Reshaping a Minibinder Against an Interleukin Family Protein

A tryptophan, with its broad two-ring side chain, was the most distinctive residue of the site considered here. It lay on a helix of an interleukin family protein from Laurasiatheria, among a mixture of nonpolar and charged neighbours. The binder was a 64-residue miniprotein with two helices joined by a loop. All structures and changes in binding described here were computed, and none was observed in an experiment.

Target sequence: MRSGLLFVTLSLAIAKLQQSSFAQSCYPRGTLSQAVDILYVKATWLKATIPEDRIKNIRLLKKKTKKLFMKNCRFQEQLLSFFMEDVFGQLQLQVCKEIDFVEDFHSLRQKLSRCISCVSSAREMKSITRLKRTFYEQIGNKGIYKAISELDILLSWIKQFLESIK

Starting binder sequence: MKKKDKKDKKDSSQKKKFKKKKKEFKKIAKKVLKRNGGKFSDSTKKELKEIFKEIIKIILKQMQ

Modelled complex:
């Protein structure tokens, strides 16, 4: 009997059990949904501070991508990481610091990790690569402005996801 | 006794813009509460009130 195969089989069973237990602990009691609502309000306020001419003619969070977000936990994880690392990591907008948006979003992401239990994934999804390319191809700070202007879309997707996992 | 030597039209115009933006943000907050059916706790309402004040200050700075 090959012990390596037994360890792989046992590891997969443990990961499956942990995922099931984590999903049960994530069961919405209103607290996580309320945190999303607060961030949604902050996101709509942030959007109101951005000049309209900075955000026209591009769309980062496309309708096709919403389906992927609802069904694919790797995409969920990688999209949230994109906002944390690529958008907020390069954030130069003082208003986001002054209303604690990034700290609140990070807290939401940590709490959501209990709901988005994925087997570890090292490889970047093609849909994320395309989203990053669209984001980084923008001149000046248009990419960052557009990403921030679409935070209300992202948060609405998170809300719908939370409502779907009961 | 009364000193209204100078009226600053620019200040009056910015005060009107400020009042309009404040109304708009209140409408958005109320709409989010209604749409989600959620009931915010008192501490959450207090937090949103403080954030609202800070956002308005930032917007007024950027308009200058």
């Amino acid at each position: 009997m090959r012990s390596g195969l037994l360890f792989v089989t046992l590891s997969l069973a443990i990961a499956k059990l942990q995922q099931s237990s984590f999903a049960q602990s994530c069961y919405p009691r209103g607290t996580l949904s309320q945190a999303v609502d607060i961030l949604y309000v902050k996101a709509t306020w942030l959007k109101a501070t951005i000049p309209e001419d900075r955000i026209k003619n591009i769309r980062l969070l496309k309708k096709k991508t919403k389906k992927l977000f609802m069904k694919n936990c790797r995409f969920q994880e990688q999209l949230l990481s994109f906002f944390m690392e690529d958008v907020f990591g390069q954030l130069q907008l003082q208003v986001c610091k002054e209303i604690d948006f990034v700290e609140d979003f990070h807290s939401l992401r940590q709490k959501l990790s209990r709901c988005i239990s994925c087997v570890s994934s090292a490889r970047e999804m093609k849909s994320i690569t395309r989203l990053k390319r669209t984001f980084y191809e923008q001149i000046g700070n248009k990419g960052i402005y557009k990403a921030i202007s679409e935070l209300d879309i992202l948060l609405s997707w998170i809300k719908q996801f939370l409502e779907s996992i009961k | 006794m009364k000193k209204k030597d100078k009226k600053d039209k620019k200040d009056s115009s910015q005060k009107k813009k400020f009042k309009k933006k404040k109304k708009e943000f209140k409408k958005i907050a109320k709409k989010v509460l209604k749409r989600n059916g959620g009931k915010f706790s008192d501490s959450t309402k207090k937090e949103l009130k403080e954030i609202f004040k800070e956002i308005i200050k930032i917007i007024l700075k950027q308009m200058q």

Each variant was made from the current lead, the best design up to that point, and compared with it. Substitutions always refer to the binder. The starting design had no reliable placement on the target.

K21T in the first helix, with L48E in the second, ranked lower. The pair removed a positive charge and replaced a nonpolar side chain with an acid. Neither design docked convincingly, so contacts could not explain the difference.

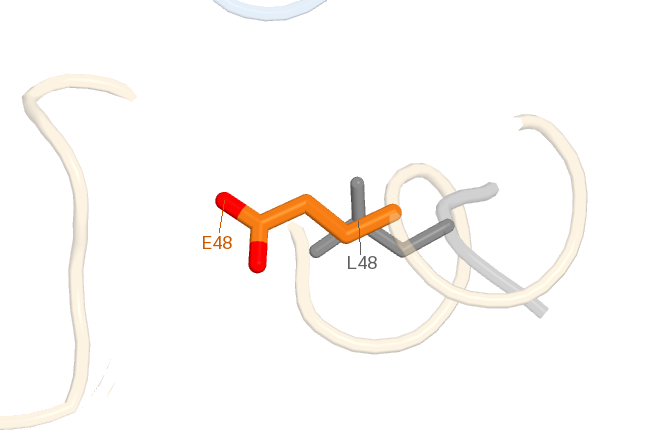
The binder's L48E, with no target residue near enough to draw; close-ups show old side chains in gray, new ones in orange and target residues in blue. These views use one predicted model apiece and draw its polar contacts as dashes; the discussion ignores those that don't recur across predictions.

F40G in the loop and F52L in the second helix also ranked lower. Two aromatic rings were lost, and the binder's position remained uncertain.

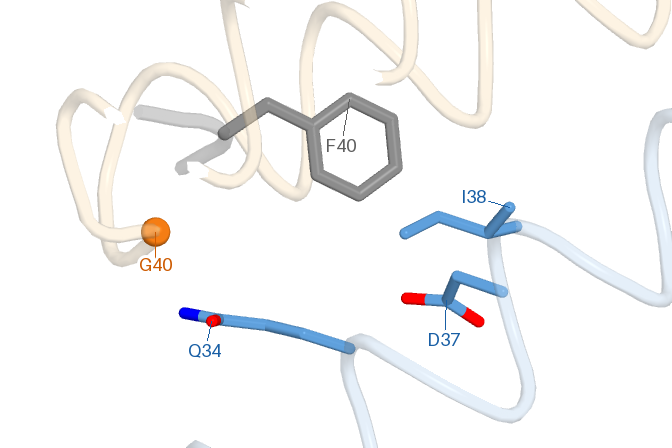
F40G beside the target's Q34, D37 and I38.

A lower rank followed A29M, I51V and F52Q. These lengthened a side chain on the first helix and reduced the nonpolar bulk of the second, without producing a trustworthy complex.

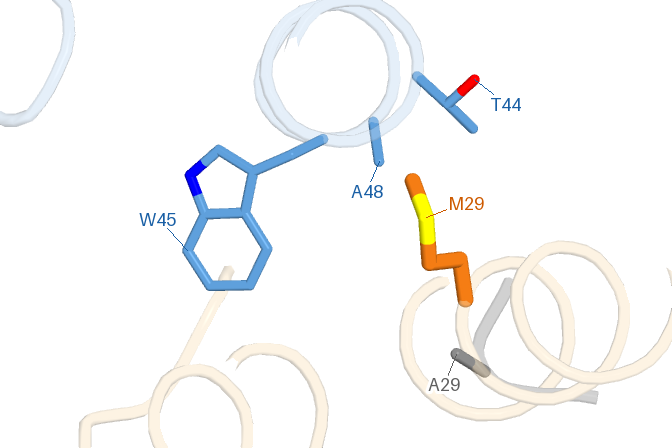
A29M with the target's T44, W45 and A48.

The variant carrying F40N, T44M and I55Y ranked below the lead. The loop became more polar and the second helix gained larger side chains, but there was still no dependable interface to interpret.

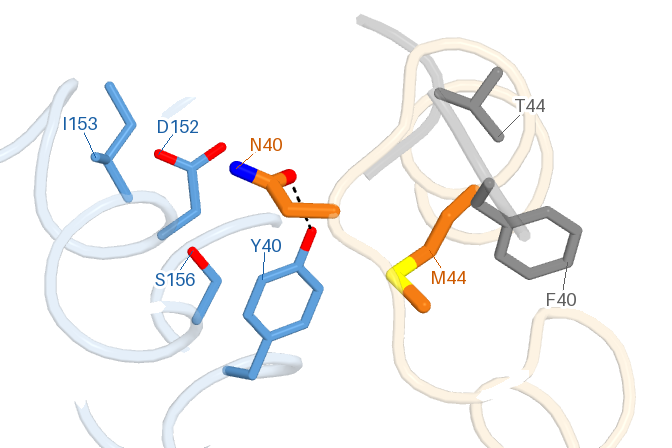
F40N and T44M with the target's Y40, D152, I153 and S156.

V32D with I51V ranked lower too. It put an acid on the first helix and trimmed a methyl group from the second, leaving the placement unresolved.

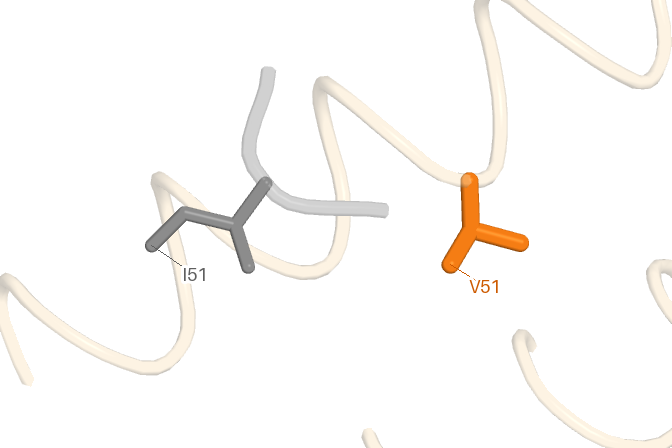
I51V, with no target residue close enough to be shown.

A29V and I58V together ranked lower. Both introduced valine, one in each helix, and again no reliable contacts emerged. The starting design remained the current lead.

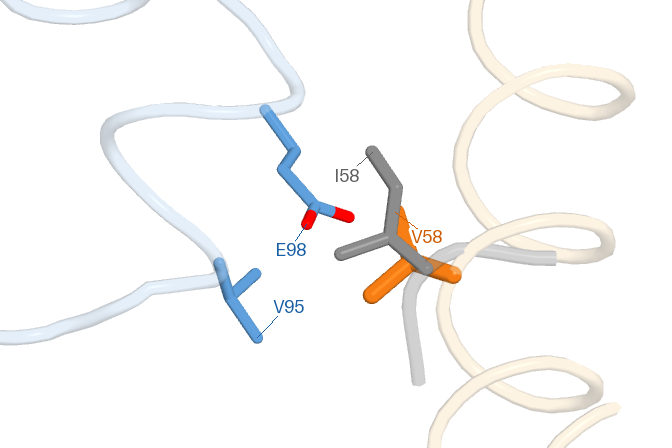
I58V near the target's V95 and E98.

N36Y ranked higher and became the current lead. The short asparagine, on the first helix near the loop, had offered little surface for packing. The tyrosine lay against the target's D37, Y40 and V41, and the binder now had a credible placement. Since this was the only substitution, the gain belonged to it, probably because the ring could cover a patch that the amide could not.

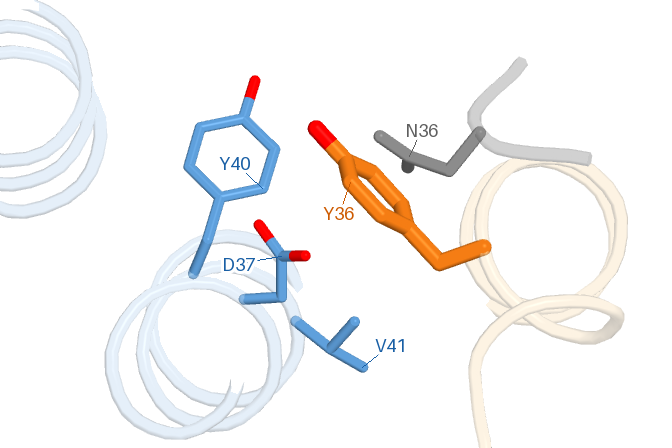
N36Y with the target's D37, Y40 and V41.

A29V, now made alone, ranked far lower. In the lead, this first-helix alanine rested against the target's W45; with valine, the complex was no longer well defined. Valine branches immediately next to the backbone and is less comfortable in a helix, so its shape may have been awkward beside the ring.

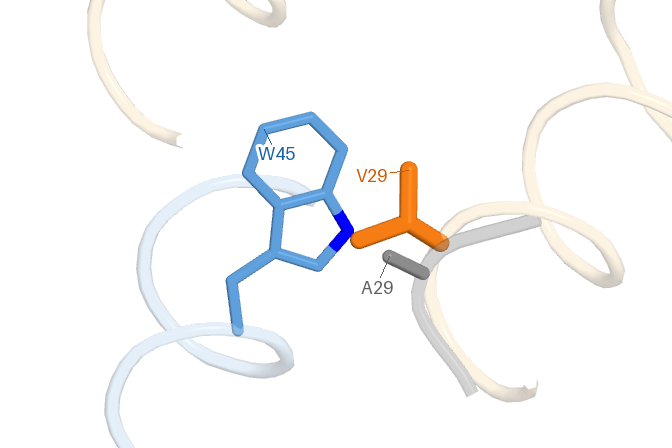
A29V next to the target's W45.

I55A also ranked far lower. The isoleucine had reached from the second helix to the same target tryptophan, and cutting it back to a methyl group left the binder without a secure placement. The likely cost was the loss of nonpolar surface against W45.

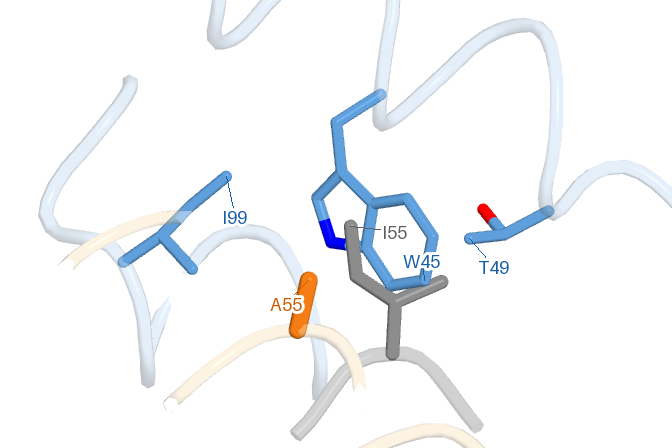
I55A with the target's W45, T49 and I99.

I58K with Q62E fell far down the ranking. Toward the end of the second helix, the binder's I58 had packed against the target's V95, while its Q62 grazed the target's T49. The variant could not be placed reliably. A charge facing valine was a plausible cause, although the two substitutions were not separated.

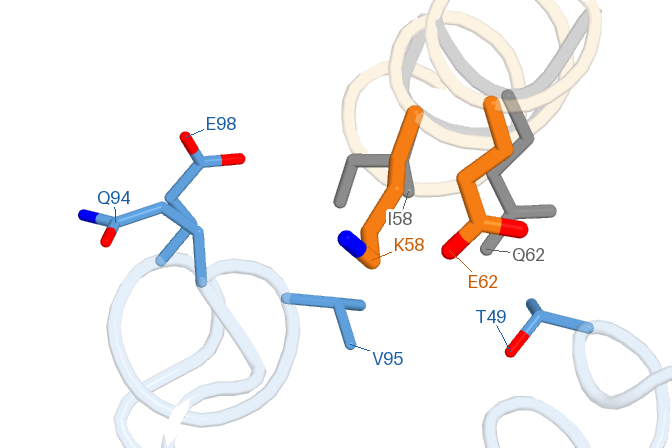
I58K and Q62E with the target's T49, Q94, V95 and E98.

F25M and F40M together ranked far lower. On the first helix, the binder's F25 had covered the target's W45 and A48, and in the loop its F40 had lain on the target's D37, I38 and V41. Exchanging both rigid rings for flexible chains left the docking uncertain, perhaps because this arrangement relied on at least one of them.

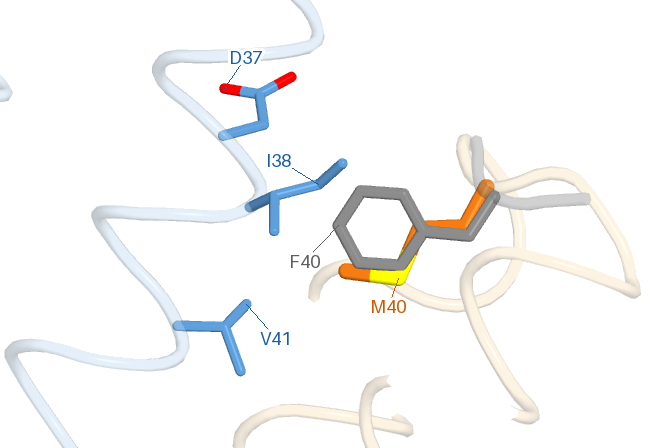
F40M with the target's D37, I38 and V41.

The loop substitutions K39R and F40G ranked far below the lead, and no convincing complex remained. The binder's K39 had been close to the target's K159, and arginine kept that like charge. Glycine removed the ring that had met the target's D37, I38 and V41, and may also have loosened the loop.

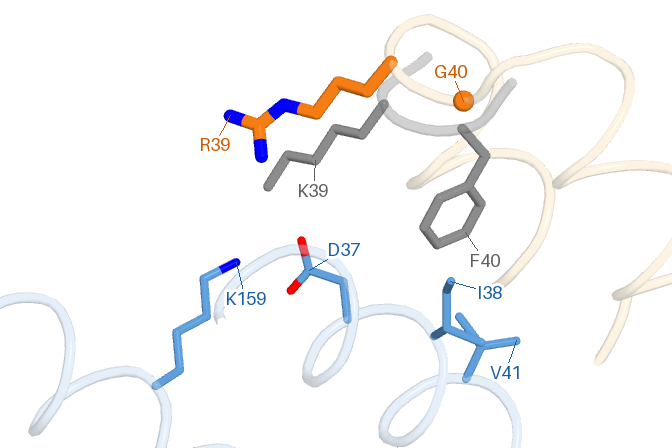
K39R and F40G with the target's D37, I38, V41 and K159.

K21G with I59Y likewise ranked far lower and lost its defined placement. The binder's K21 had only brushed the target's A48 and T49, and its I59 had brushed T49. Such light contacts did little to explain the drop. Glycine may have weakened the first helix, or tyrosine may have crowded the second.

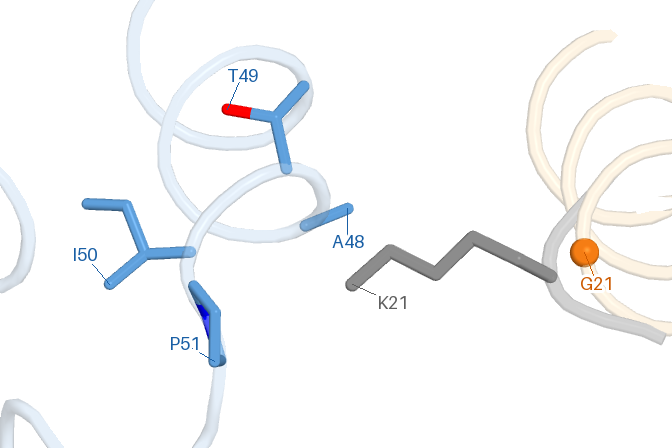
K21G with the target's A48, T49, I50 and P51.

T44V and E54K, both in the second helix, ranked higher and were carried forward. Valine packed on the target's I38 as threonine had, but presented a methyl group in place of a hydroxyl. The binder's E54 had sat near the target's E98, whereas the new lysine made light contact with it. Relief of repulsion and a better nonpolar match could each have contributed.

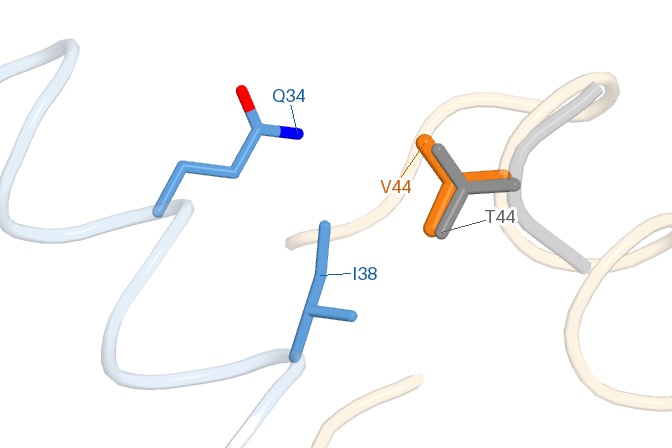
T44V beside the target's Q34 and I38.

F25M with F40S ranked far higher and became the current lead. The methionine kept contact with the target's W45 and A48, gave up T49, and formed a backbone hydrogen bond to W45. The serine abandoned the old ring's packing on the target's D37, I38 and V41 and merely grazed Q34.

The whole binder shifted. Its I28 moved from the target's A48 to T44, its V32 met the target's D37, and its R35 formed a salt bridge with that aspartate. The binder's Y36 left the target's Y40, and its K39 no longer faced the like charge of K159. The gain probably came from this reseating. F25M had earlier fared badly alongside F40M and in a different lead, so its value appeared to depend on context.

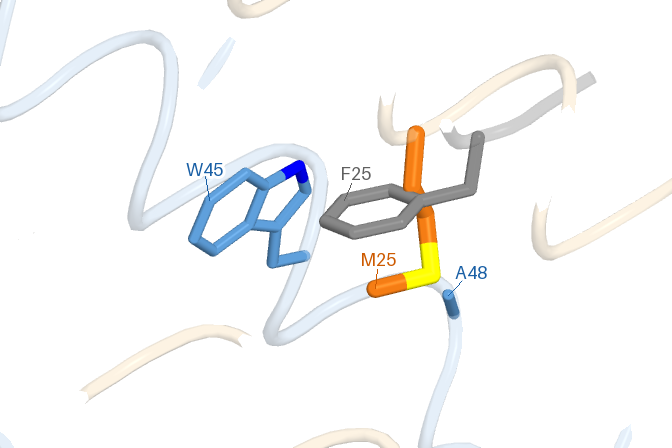
F25M with the target's W45 and A48.

M25V, L48I and I59T ranked far lower as a group. The binder's M25 had engaged the target's W45 and A48, its L48 had packed on W45, and its I59 now lay on the target's A48 and T49. The variant had no reliable placement. Shorter reach at binder positions 25 and 59, together with a new branch near the backbone at 48, may have disrupted the fit around the tryptophan.

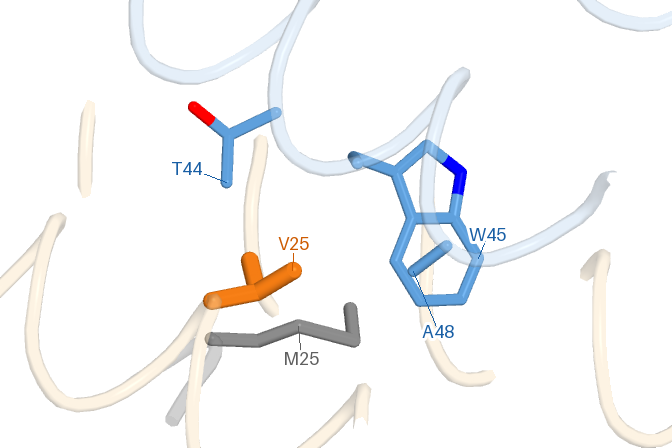
M25V with the target's T44, W45 and A48.

I55A, repeated in the new lead, again ranked far lower. Isoleucine had packed on the target's W45 and T49, while alanine made only glancing contact with W45 and I99. The same result from a single substitution in two backgrounds suggested that this position needed substantial nonpolar bulk.

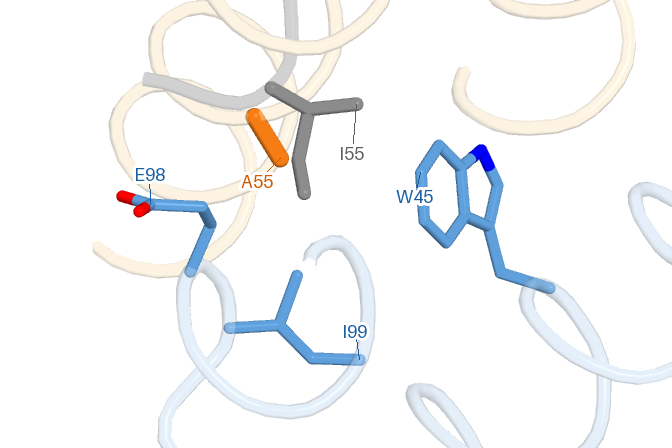
I55A with the target's W45, E98 and I99.

The combination of A29L, S40M and I51Q ranked higher and took over as the current lead. Leucine kept the alanine's contact with the target's W45 and extended to V41. There was evidently room for a larger residue, which suggested that valine's earlier problem had been shape. Methionine reached from the loop to pack on the target's Q34 and I38, where serine had hardly made contact.

On the second helix, the binder's I51 had packed on the target's K42, W45 and I99. Glutamine kept the packing on W45 and I99, while its amide hydrogen-bonded to K42, D100 and the backbone of I99. It seemed well suited to this boundary between nonpolar and charged surface, though no variant isolated its effect.

Elsewhere, the binder's Y36 gained packing on the target's S33, and its L48 met the target's I38 as its V44 withdrew. There were apparent costs: the binder's M25 lost its hydrogen bond, and its E47 exchanged a salt bridge with the target's K42 for proximity to the acidic D100.

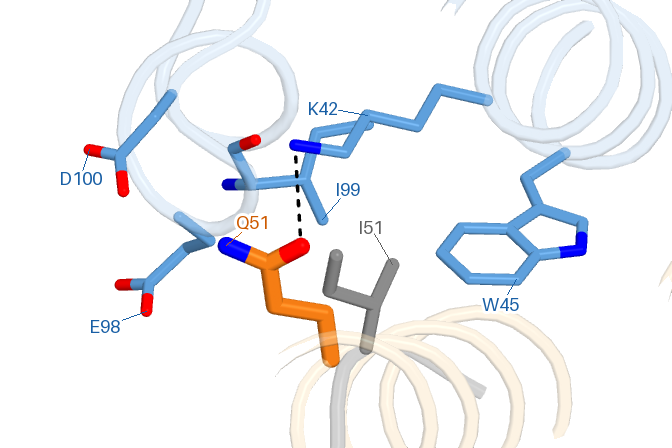
I51Q with the target's K42, W45, E98, I99 and D100.

L48E with I59V, both in the second helix, ranked far lower. The glutamate formed a salt bridge with the target's K42 but gave up leucine's packing on I38. Valine retained the contacts with the target's A48 and T49, and the binder's Q62 gained packing on T49. Meanwhile, the binder's Y36 lost its hydrogen bond to the backbone of the target's Q34, and its Q51 came away from W45. The new ion pair apparently could not repay these losses, though the smaller valine may have shared the blame.

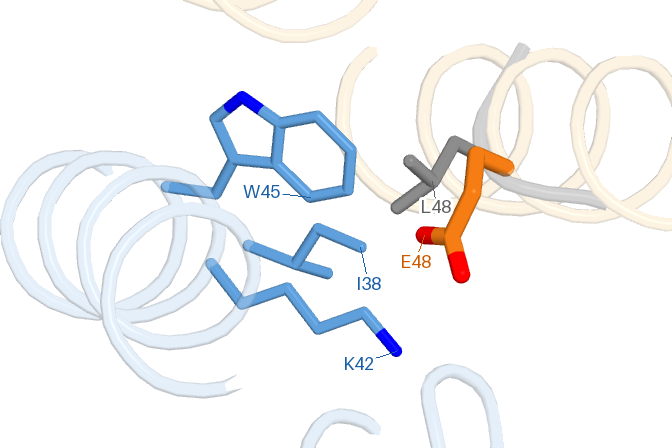
L48E with the target's I38, K42 and W45.

The best design overall was therefore the one completed by A29L, S40M and I51Q. It ranked far higher than the start and had a well-defined predicted interface. Relative to the starting sequence, it carried F25M, A29L, N36Y, F40M, T44V, I51Q and E54K.

Final binder sequence: MKKKDKKDKKDSSQKKKFKKKKKEMKKILKKVLKRYGGKMSDSVKKELKEQFKKIIKIILKQMQ

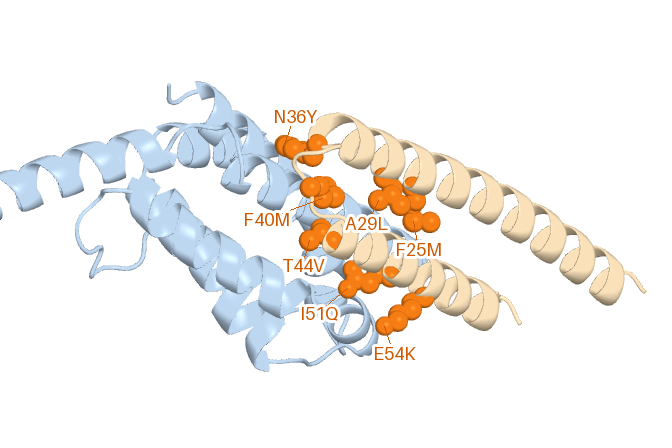
The complete final complex, with the target in pale blue, the binder in pale orange and side chains that differ from the start as orange spheres.

The predictions favored a binder that enclosed the target's W45 from both helices, using the nonpolar M25, L29, F52 and I55. The need for bulk was clearest at binder position 55. Further nonpolar residues extended the contact: the binder's I28 and V32 on the target's V41, its M40 and L48 on I38, its I58 on V95, and its I59 on the target's A48 and T49.

Around this core, the predictions favored side chains that combined packing with polar bonding. Tyrosine at binder position 36, the only substitution to raise the rank on its own, finished by packing against and hydrogen-bonding to the target's S33, Q34 and D37. Glutamine at 51 served the target's K42, I99 and D100. Positive charges at binder positions 35 and 54 formed salt bridges with the target's D37 and E98, respectively.

The clearest things to avoid, by these predictions, were alanine at binder position 55 and valine at 29. Charges in place of the binder's L48 or I58, and glycine at 21 or 40, also accompanied lower ranks, although only in combination with other substitutions. On this target, charge appeared most useful at the rim, where it could find a partner without displacing nonpolar packing.